Q: The target is a DUF3024 domain-containing protein from Burkholderiales, with this sequence: MMRPTTRLGGHDLRDGVRGPHDAWPDDGPVADFTQHRIERALRDRVRYRYVRPRVEREPDGYRIESPCCSRNVDPDGGVIDIARLARDESGLWRLHARDHATRRWVEQCASRDLTALLDILCADAARVFWP

The starting binder is a nanobody: EVQLLESGGGEVQPGGSLRLSCAASGSPFVYWDMSWYRQAPGKQREWVSTITYKGEPKYAESVKGRFTISRDNAKNTLYLQMSSLRAEDTAVYYCARAIIDGDSPTGEPDYWGQGTLVTVKP

Modelled complex:
């Protein structure tokens, strides 16, 4: 049995499955409501408003990338990593920023409330995400 | 790896003051909610105060007006200024990072310090 995603696999026989639609198989194109929620929230970002960030799916979450507006990070204006949102088995989200010098993800905070993390990402008052 | 280290505990007379510090290392904490908890002998650990990443302080009713939480993001340091100390304030004080919980005065802690002992003696 493929791992039922939160969006799939509804007919597996495990106790506690809420019904056939709670865990549908991931056999084809399925609307990703969380991806759309992130994309919509990014419209409220304070900076990088003249470029279009992209939200890319990852196995445990999402990566946000954008054309760069910082000459110190990418003088040619190429695409850079901005943030990563990863969700664990318990439903806890962790928000990471990109350290462009080391090319590492650096965790900034965590919440079970994805909206709270998206507000932090978009406001970026300390300028940790949007260089 | 995130590490939290408390200091500033000690013995003090009733009505006295102490300032606790908590040094964070391993990552900048500019976007962390930070909390103080305490545990008196034979009691459960209880929430004392939280300061949000925006700098908004929150206090348990038992310490309002006597304790002041603050933070210095440039030094990755959390503080608790304790005044008008009472015998019931005797406890091991822990700092913690809390997950961000929008409307709650305290989010669930996910990193803890080792604690610093505060004793208020007659």
């Amino acid at each position: 049995m493929m791992r039922p995603t939160t969006r799939l696999g509804g007919h597996d026989l495990r106790d506690g499955v809420r019904g056939p639609h709670d865990a549908w198989p991931d056999d084809g194109p399925v609307a990703d409501f969380t991806q759309h929620r992130i994309e919509r929230a990014l419209r409220d970002r304070v900076r990088y408003r003249y470029v279009r960030p992209r939200v890319e799916r990852e196995p445990d979450g999402y990566r946000i990338e954008s054309p760069c507006c910082s000459r110190n990070v990418d003088p040619d204006g190429g695409v850079i990593d901005i943030a990563r949102l990863a969700r664990d088995e318990s439903g806890l989200w962790r928000l990471h920023a990109r350290d462009h010098a080391t090319r590492r993800w650096v965790e900034q905070c965590a919440s079970r409330d994805l909206t709270a993390l998206l507000d932090i990402l978009c406001a970026d008052a300390a300028r940790v995400f949007w260089p | 790896e995130v590490q939290l280290l408390e200091s500033g505990g000690g013995e003090v007379q009733p009505g006295g003051s102490l300032r606790l510090s908590c040094a964070a290392s391993g990552s900048p904490f500019v976007y962390w909610d930070m909390s103080w908890y305490r545990q008196a002998p034979g009691k459960q650990r209880e929430w004392v105060s939280t300061i949000t990443y925006k700098g908004e302080p929150k206090y348990a009713e038992s310490v309002k007006g006597r304790f002041t939480i603050s933070r210095d993001n440039a030094k990755n340091t959390l503080y608790l200024q304790m005044s008008s100390l009472r015998a019931e304030d005797t406890a091991v004080y822990y700092c913690a990072r809390a997950i961000i919980d929008g409307d709650s005065p305290t989010g669930e802690p996910d990193y803890w310090g080792q604690g610093t002992l505060v004793t208020v003696k007659p």

Where does it sit?

A: Against the target's strand from Val106 to Ser111, with a neighboring strand, a helix bearing Ile120 and a loop running through Phe129. Numbering is sequential along each chain, not an antibody scheme. All structures and binding outcomes here are computed predictions, not measurements.

Q: Is binding better after Y31R, or not?

A: Not better; it's predicted to be worse, so the start remains the parent. In CDR1, Tyr31 lies against the target's Cys109, Ile120, Ala126, Val128 and Phe129 and hydrogen-bonds to the loop backbone. Arginine reaches only target Gln108 and Val128, and probably suits this largely nonpolar patch less than a ring does.

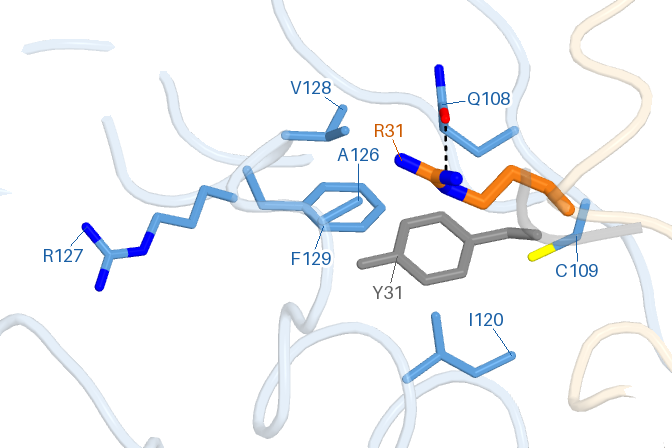
Y31R near target Gln108, Ile120 and Val128, with the old side chain gray, the new one orange and target residues blue. Only one of the repeated predictions is pictured each time, with dashes for its possible hydrogen bonds; the text goes by what most predictions agree on, which may be fewer bonds.

Q: Is the V30L/I100Y design worse at binding than the parent?

A: No, it's predicted to be better, and becomes the parent. In CDR3, Tyr100 keeps the backbone hydrogen bond to target Ala110 and rests on Ser111 instead of Cys109. In CDR1, Leu30 only grazes target Ala126, where valine packed, and binder Tyr31 loses its loop hydrogen bonds. Binder Trp32 gains packing along the strand, which may help, but neither mutation can take sole credit.

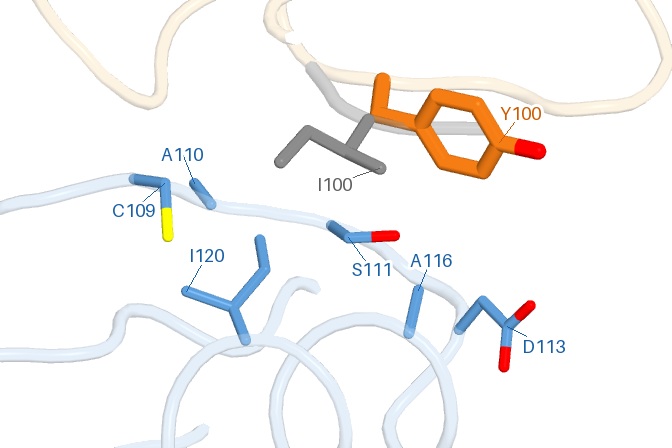
I100Y beside target Cys109, Ala110 and Ser111.

Q: Is binding lost with L30T/I99R?

A: Yes, predicted binding declines sharply, and no reliable pose emerges. The parent's Ile99, in CDR3, sits against target Leu92 and Ala110. Arginine may fit that nonpolar spot poorly, though threonine at binder position 30 could also contribute.

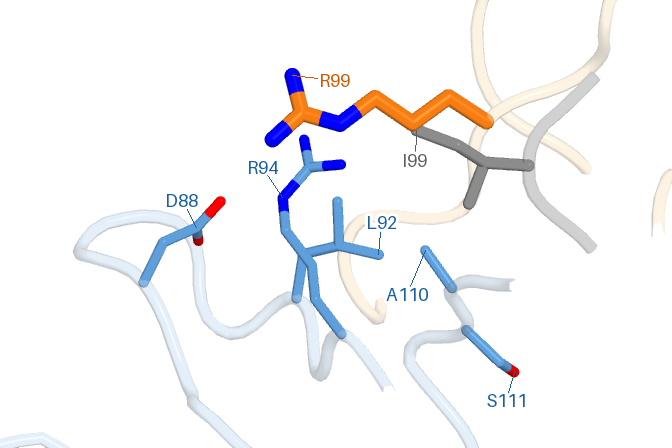
I99R laid onto the parent's pose, near target Leu92, Arg94 and Ala110.

Q: Suppose Y31F/Y53L were introduced. What would happen to binding?

A: It would be expected to weaken greatly. The binder loses Tyr31's hydroxyl and the CDR2 ring of Tyr53, which leans on target Ile120. The design can't be placed with confidence, and either loss could matter.

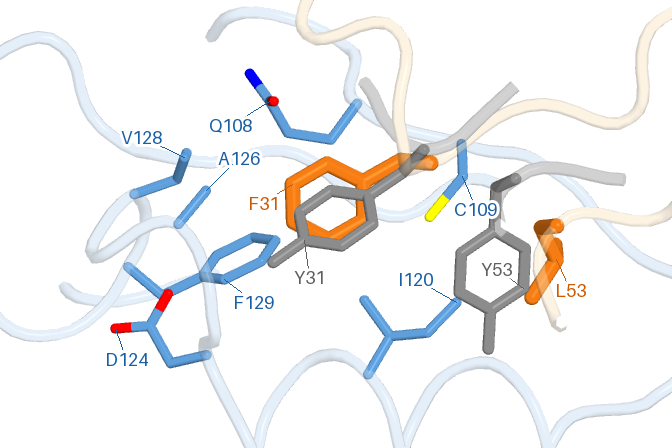
Y31F/Y53L near target Cys109, Ile120 and Phe129.

Q: Does W32F/G102D improve binding, or not?

A: It doesn't. The prediction is far worse, with an uncertain pose. The parent's Trp32, in CDR1, spans target Glu107 to Ala110 and hydrogen-bonds to Gln108's backbone. Phenylalanine is smaller and lacks the ring NH, a plausible cost. Binder Gly102, in CDR3, has no stable contact to lose, but aspartate there isn't necessarily harmless.

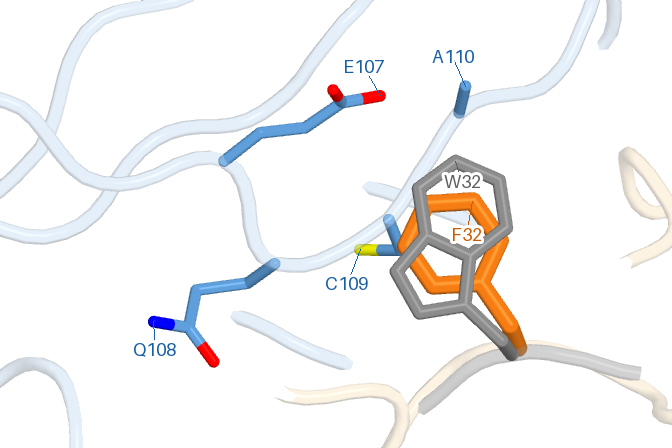
W32F beside target Glu107 through Ala110.

Q: Does G102N/T106R bind worse than the parent?

A: No, it's modelled as binding better, and both CDR3 mutations carry forward. Neither original residue holds a steady contact. Asn102 now just brushes target Asp113, while binder Arg106 still has no lasting partner, so the contacts don't explain the gain.

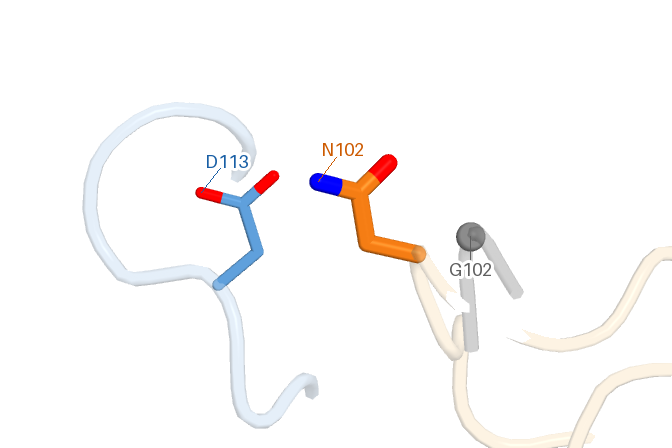
G102N near target Asp113.

Q: Does P28A/W32F cost any binding?

A: Yes, a great deal in the prediction. In CDR1, Pro28 touches target Val106 and Gln108, whereas alanine keeps only Gln108. Binder Phe32 stays on the strand but loses the hydrogen bond and target Ala110, and binder Tyr31 leaves target Val128 and Phe129. CDR1 seems to loosen as a whole.

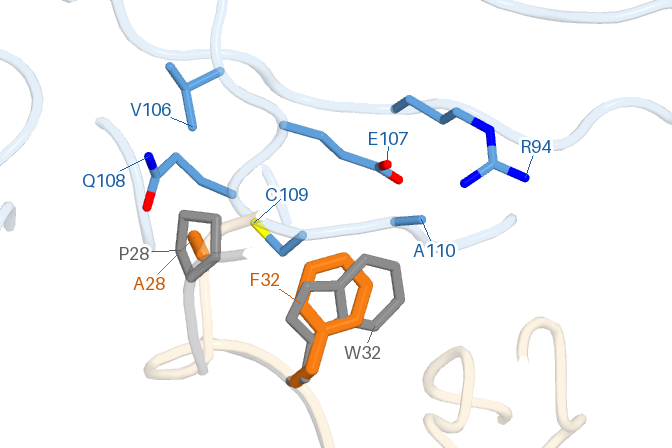
P28A/W32F along target Val106 through Ala110.

Q: What would happen with W32Q/Y53F?

A: Predicted binding would fall steeply. Binder Phe53 still meets target Ile120, but binder Gln32 hardly reaches target Gln108. Losing tryptophan's broad face is the likelier cause, and a salt bridge gained between binder Arg97 and target Glu107 doesn't compensate.

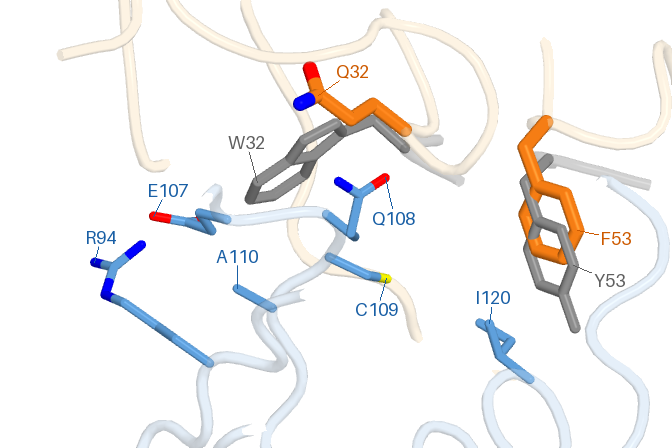
W32Q/Y53F near target Glu107, Gln108 and Ile120.

Q: Is binding better after L30I, or not?

A: Not better; it's computed to be far worse. Binder Leu30 only skims target Ala126 and Val128, and isoleucine makes no steady contact. The binder's Pro28, Tyr31 and Trp32 also lose some packing, although other contacts form. Branching next to the backbone may shift CDR1.

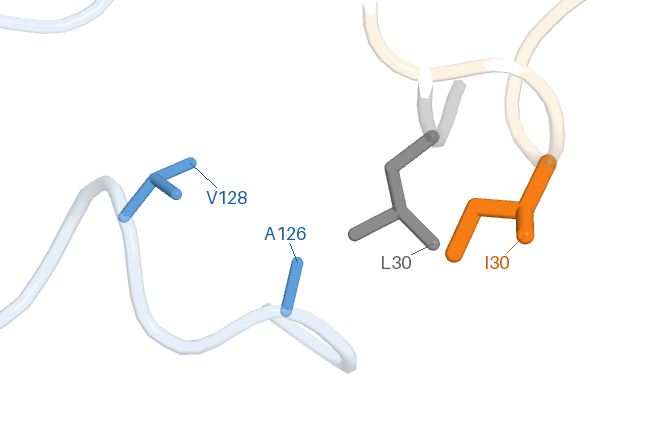
L30I near target Ala126 and Val128.

Q: Is P28V/R97S a worse binder than the parent?

A: Yes, far worse by prediction, with no trustworthy pose. Serine removes the charge of CDR3's Arg97 from beside the similarly charged target Arg94, which might seem helpful. But valine replaces the rigid proline resting on target Val106 and Gln108, and the two effects can't be separated.

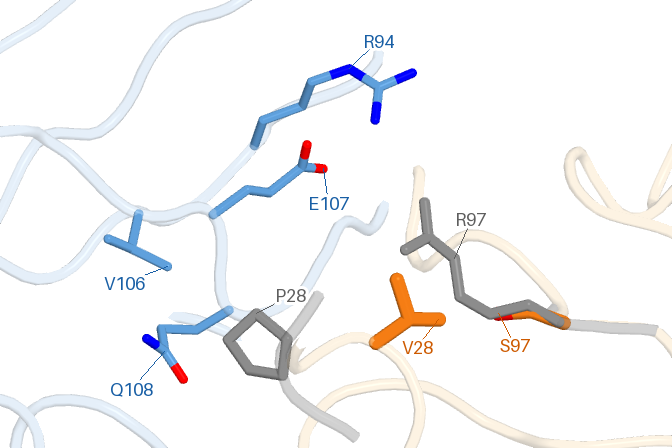
P28V/R97S laid onto the parent's pose, near target Arg94, Val106 and Gln108.

Q: Is binding lost with L30W/Y53L?

A: Yes, modelled binding drops heavily. Binder Trp30 gains packing on target Ala126, and binder Tyr31 gains hydrogen bonds to that loop. However, the binder's Leu53 scarcely meets target Ile120, and its Pro28 leaves the strand. The loop contacts may come at the expense of the others.

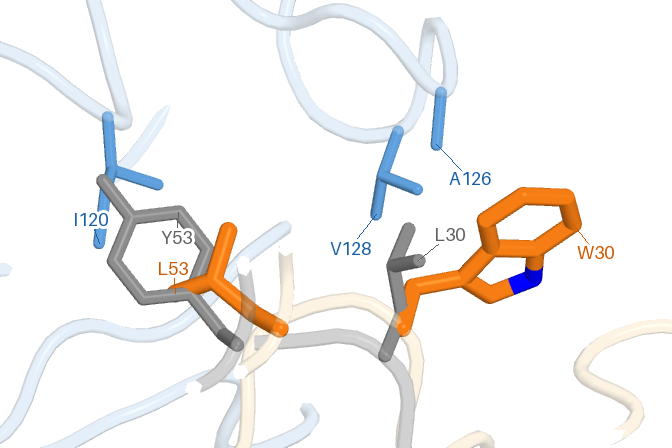
L30W/Y53L near target Ile120, Ala126 and Val128.

Q: Suppose L30V restored the starting residue. What then?

A: Binding would be expected to weaken greatly, and the pose becomes uncertain. Leucine's light contacts don't explain so large an effect. Valine branches next to the backbone as isoleucine does, again suggesting that CDR1's shape matters.

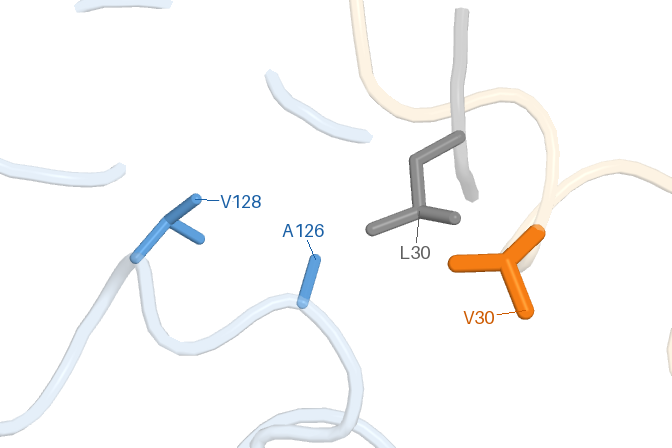
L30V near target Ala126 and Val128.

Q: Is binding any better after Y31F/Y53G?

A: No, it's predicted to be far worse, without a dependable pose. Both parent tyrosines touch target Ile120. Glycine removes one side chain entirely and may loosen CDR2, while the cost of losing binder Tyr31's hydroxyl remains unresolved.

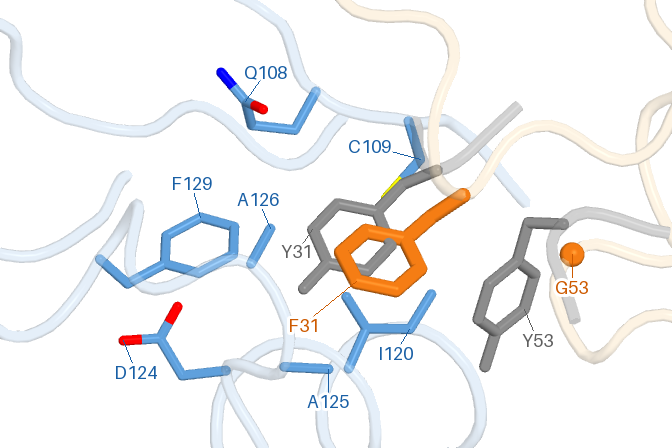
Y31F/Y53G near target Ile120, Asp124 and Phe129.

Q: Is the I99F/E108K design worse than the parent?

A: Yes, it's computed to be worse. Binder Phe99 keeps isoleucine's contacts with target Leu92 and Ala110. In CDR3, Glu108 forms a salt bridge with target Arg112, and lysine puts a like charge there instead. Repulsion is a reasonable suspect, even though binder Asp101 picks up a bridge to that arginine.

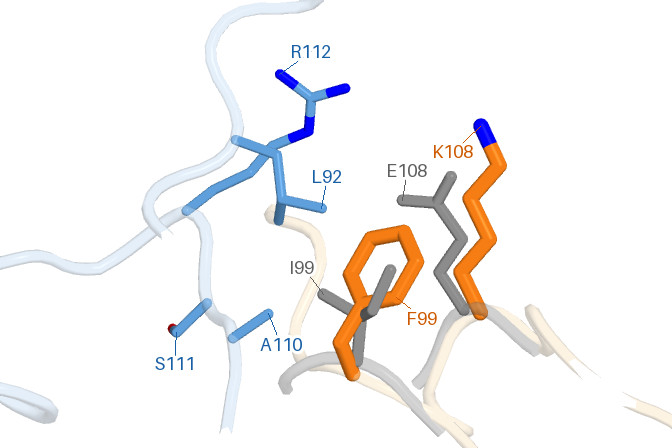
I99F/E108K near target Leu92, Ala110 and Arg112.

Q: Does binding decline with Y31I/I99F?

A: Yes, severely in the prediction, and no convincing pose remains. Phe99 also appears in the previous design's milder loss, so suspicion falls on binder Ile31, which probably can't span target Cys109, Ile120 and Phe129 as tyrosine does.

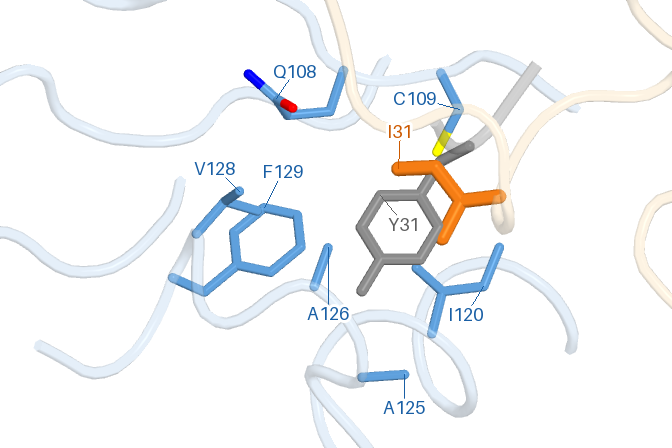
Y31I near target Cys109, Ile120 and Phe129.

Q: What would W32F/Y53W do to binding?

A: The expected result is much weaker binding. Binder Trp53 maintains contact with target Ile120, but binder Phe32 again loses target Ala110 and the bond to Gln108's backbone. Salt bridges gained with target Arg94 and Glu107 apparently can't make up the difference.

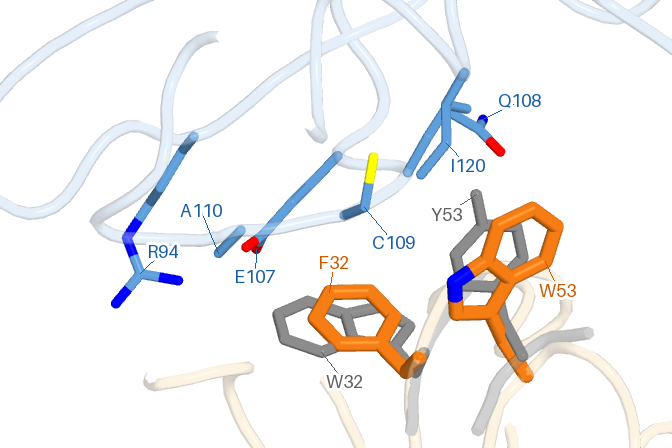
W32F/Y53W near target Gln108, Ala110 and Ile120.

Q: Is binding better after Y100R/D110S, or not?

A: Not better; it's modelled as far worse, with no settled pose. The parent's Tyr100 lies against target Ser111, Asp113 and Ala116, while its Asp110, also in CDR3, only grazes target Arg94. Trading a ring for a flexible, charged chain may hurt, as may removing the acid.

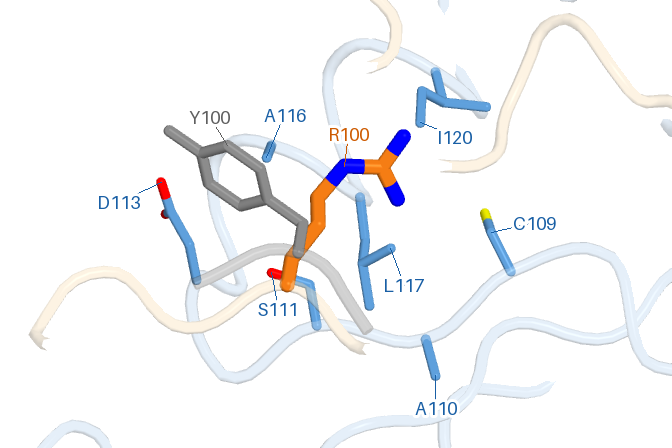
Y100R near target Ser111, Asp113 and Ala116.

Q: Is Y100L worse at binding than the parent?

A: No, it's predicted to be better, and is kept. Binder Leu100 gives up tyrosine's packing but meets target Cys109, retains the hydrogen bond to Ser111 and pairs backbone to backbone with Ala110. The smaller nonpolar side chain may let CDR3 sit more snugly along the strand.

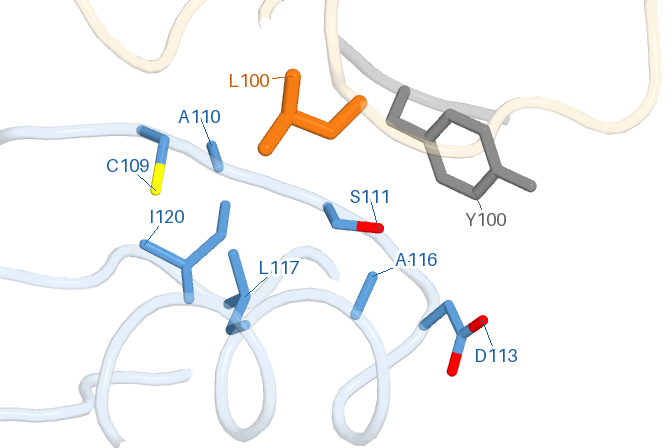
Y100L beside target Cys109, Ala110 and Ser111.

Q: Which design comes out best overall?

A: V30L/I100L/G102N/T106R, predicted to bind far better than the start, with a confidently modelled interface. Its sequence is: EVQLLESGGGEVQPGGSLRLSCAASGSPFLYWDMSWYRQAPGKQREWVSTITYKGEPKYAESVKGRFTISRDNAKNTLYLQMSSLRAEDTAVYYCARAILDNDSPRGEPDYWGQGTLVTVKP

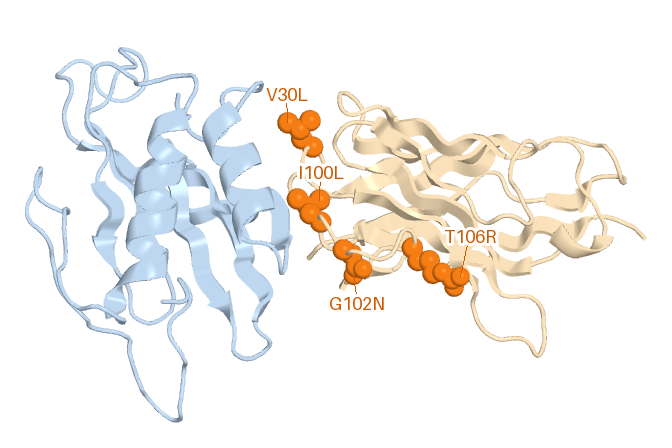
The whole final complex, with the target pale blue, the binder pale orange and side chains that differ from the start as orange spheres.

Q: So what does this target want from a binder?

A: The predictions favor an aromatic core. Binder Tyr31 bridges the target's strand, helix and loop, binder Trp32 covers the strand and bonds to its backbone, and binder Tyr53 rests on target Ile120. Nearby in CDR1, they favor keeping Pro28 and choosing leucine over valine or isoleucine at position 30.

In CDR3, they favor nonpolar Ile99 and Leu100 along the strand, backbone pairing with target Ala110, and an acid at binder position 108 facing target Arg112. The binder's Asn102 and Arg106 help as a pair, for unclear reasons.

They argue against shrinking the binder's aromatic residues or adding positive charge at its positions 31, 99, 100 and 108, although most of those warnings rest on paired mutations.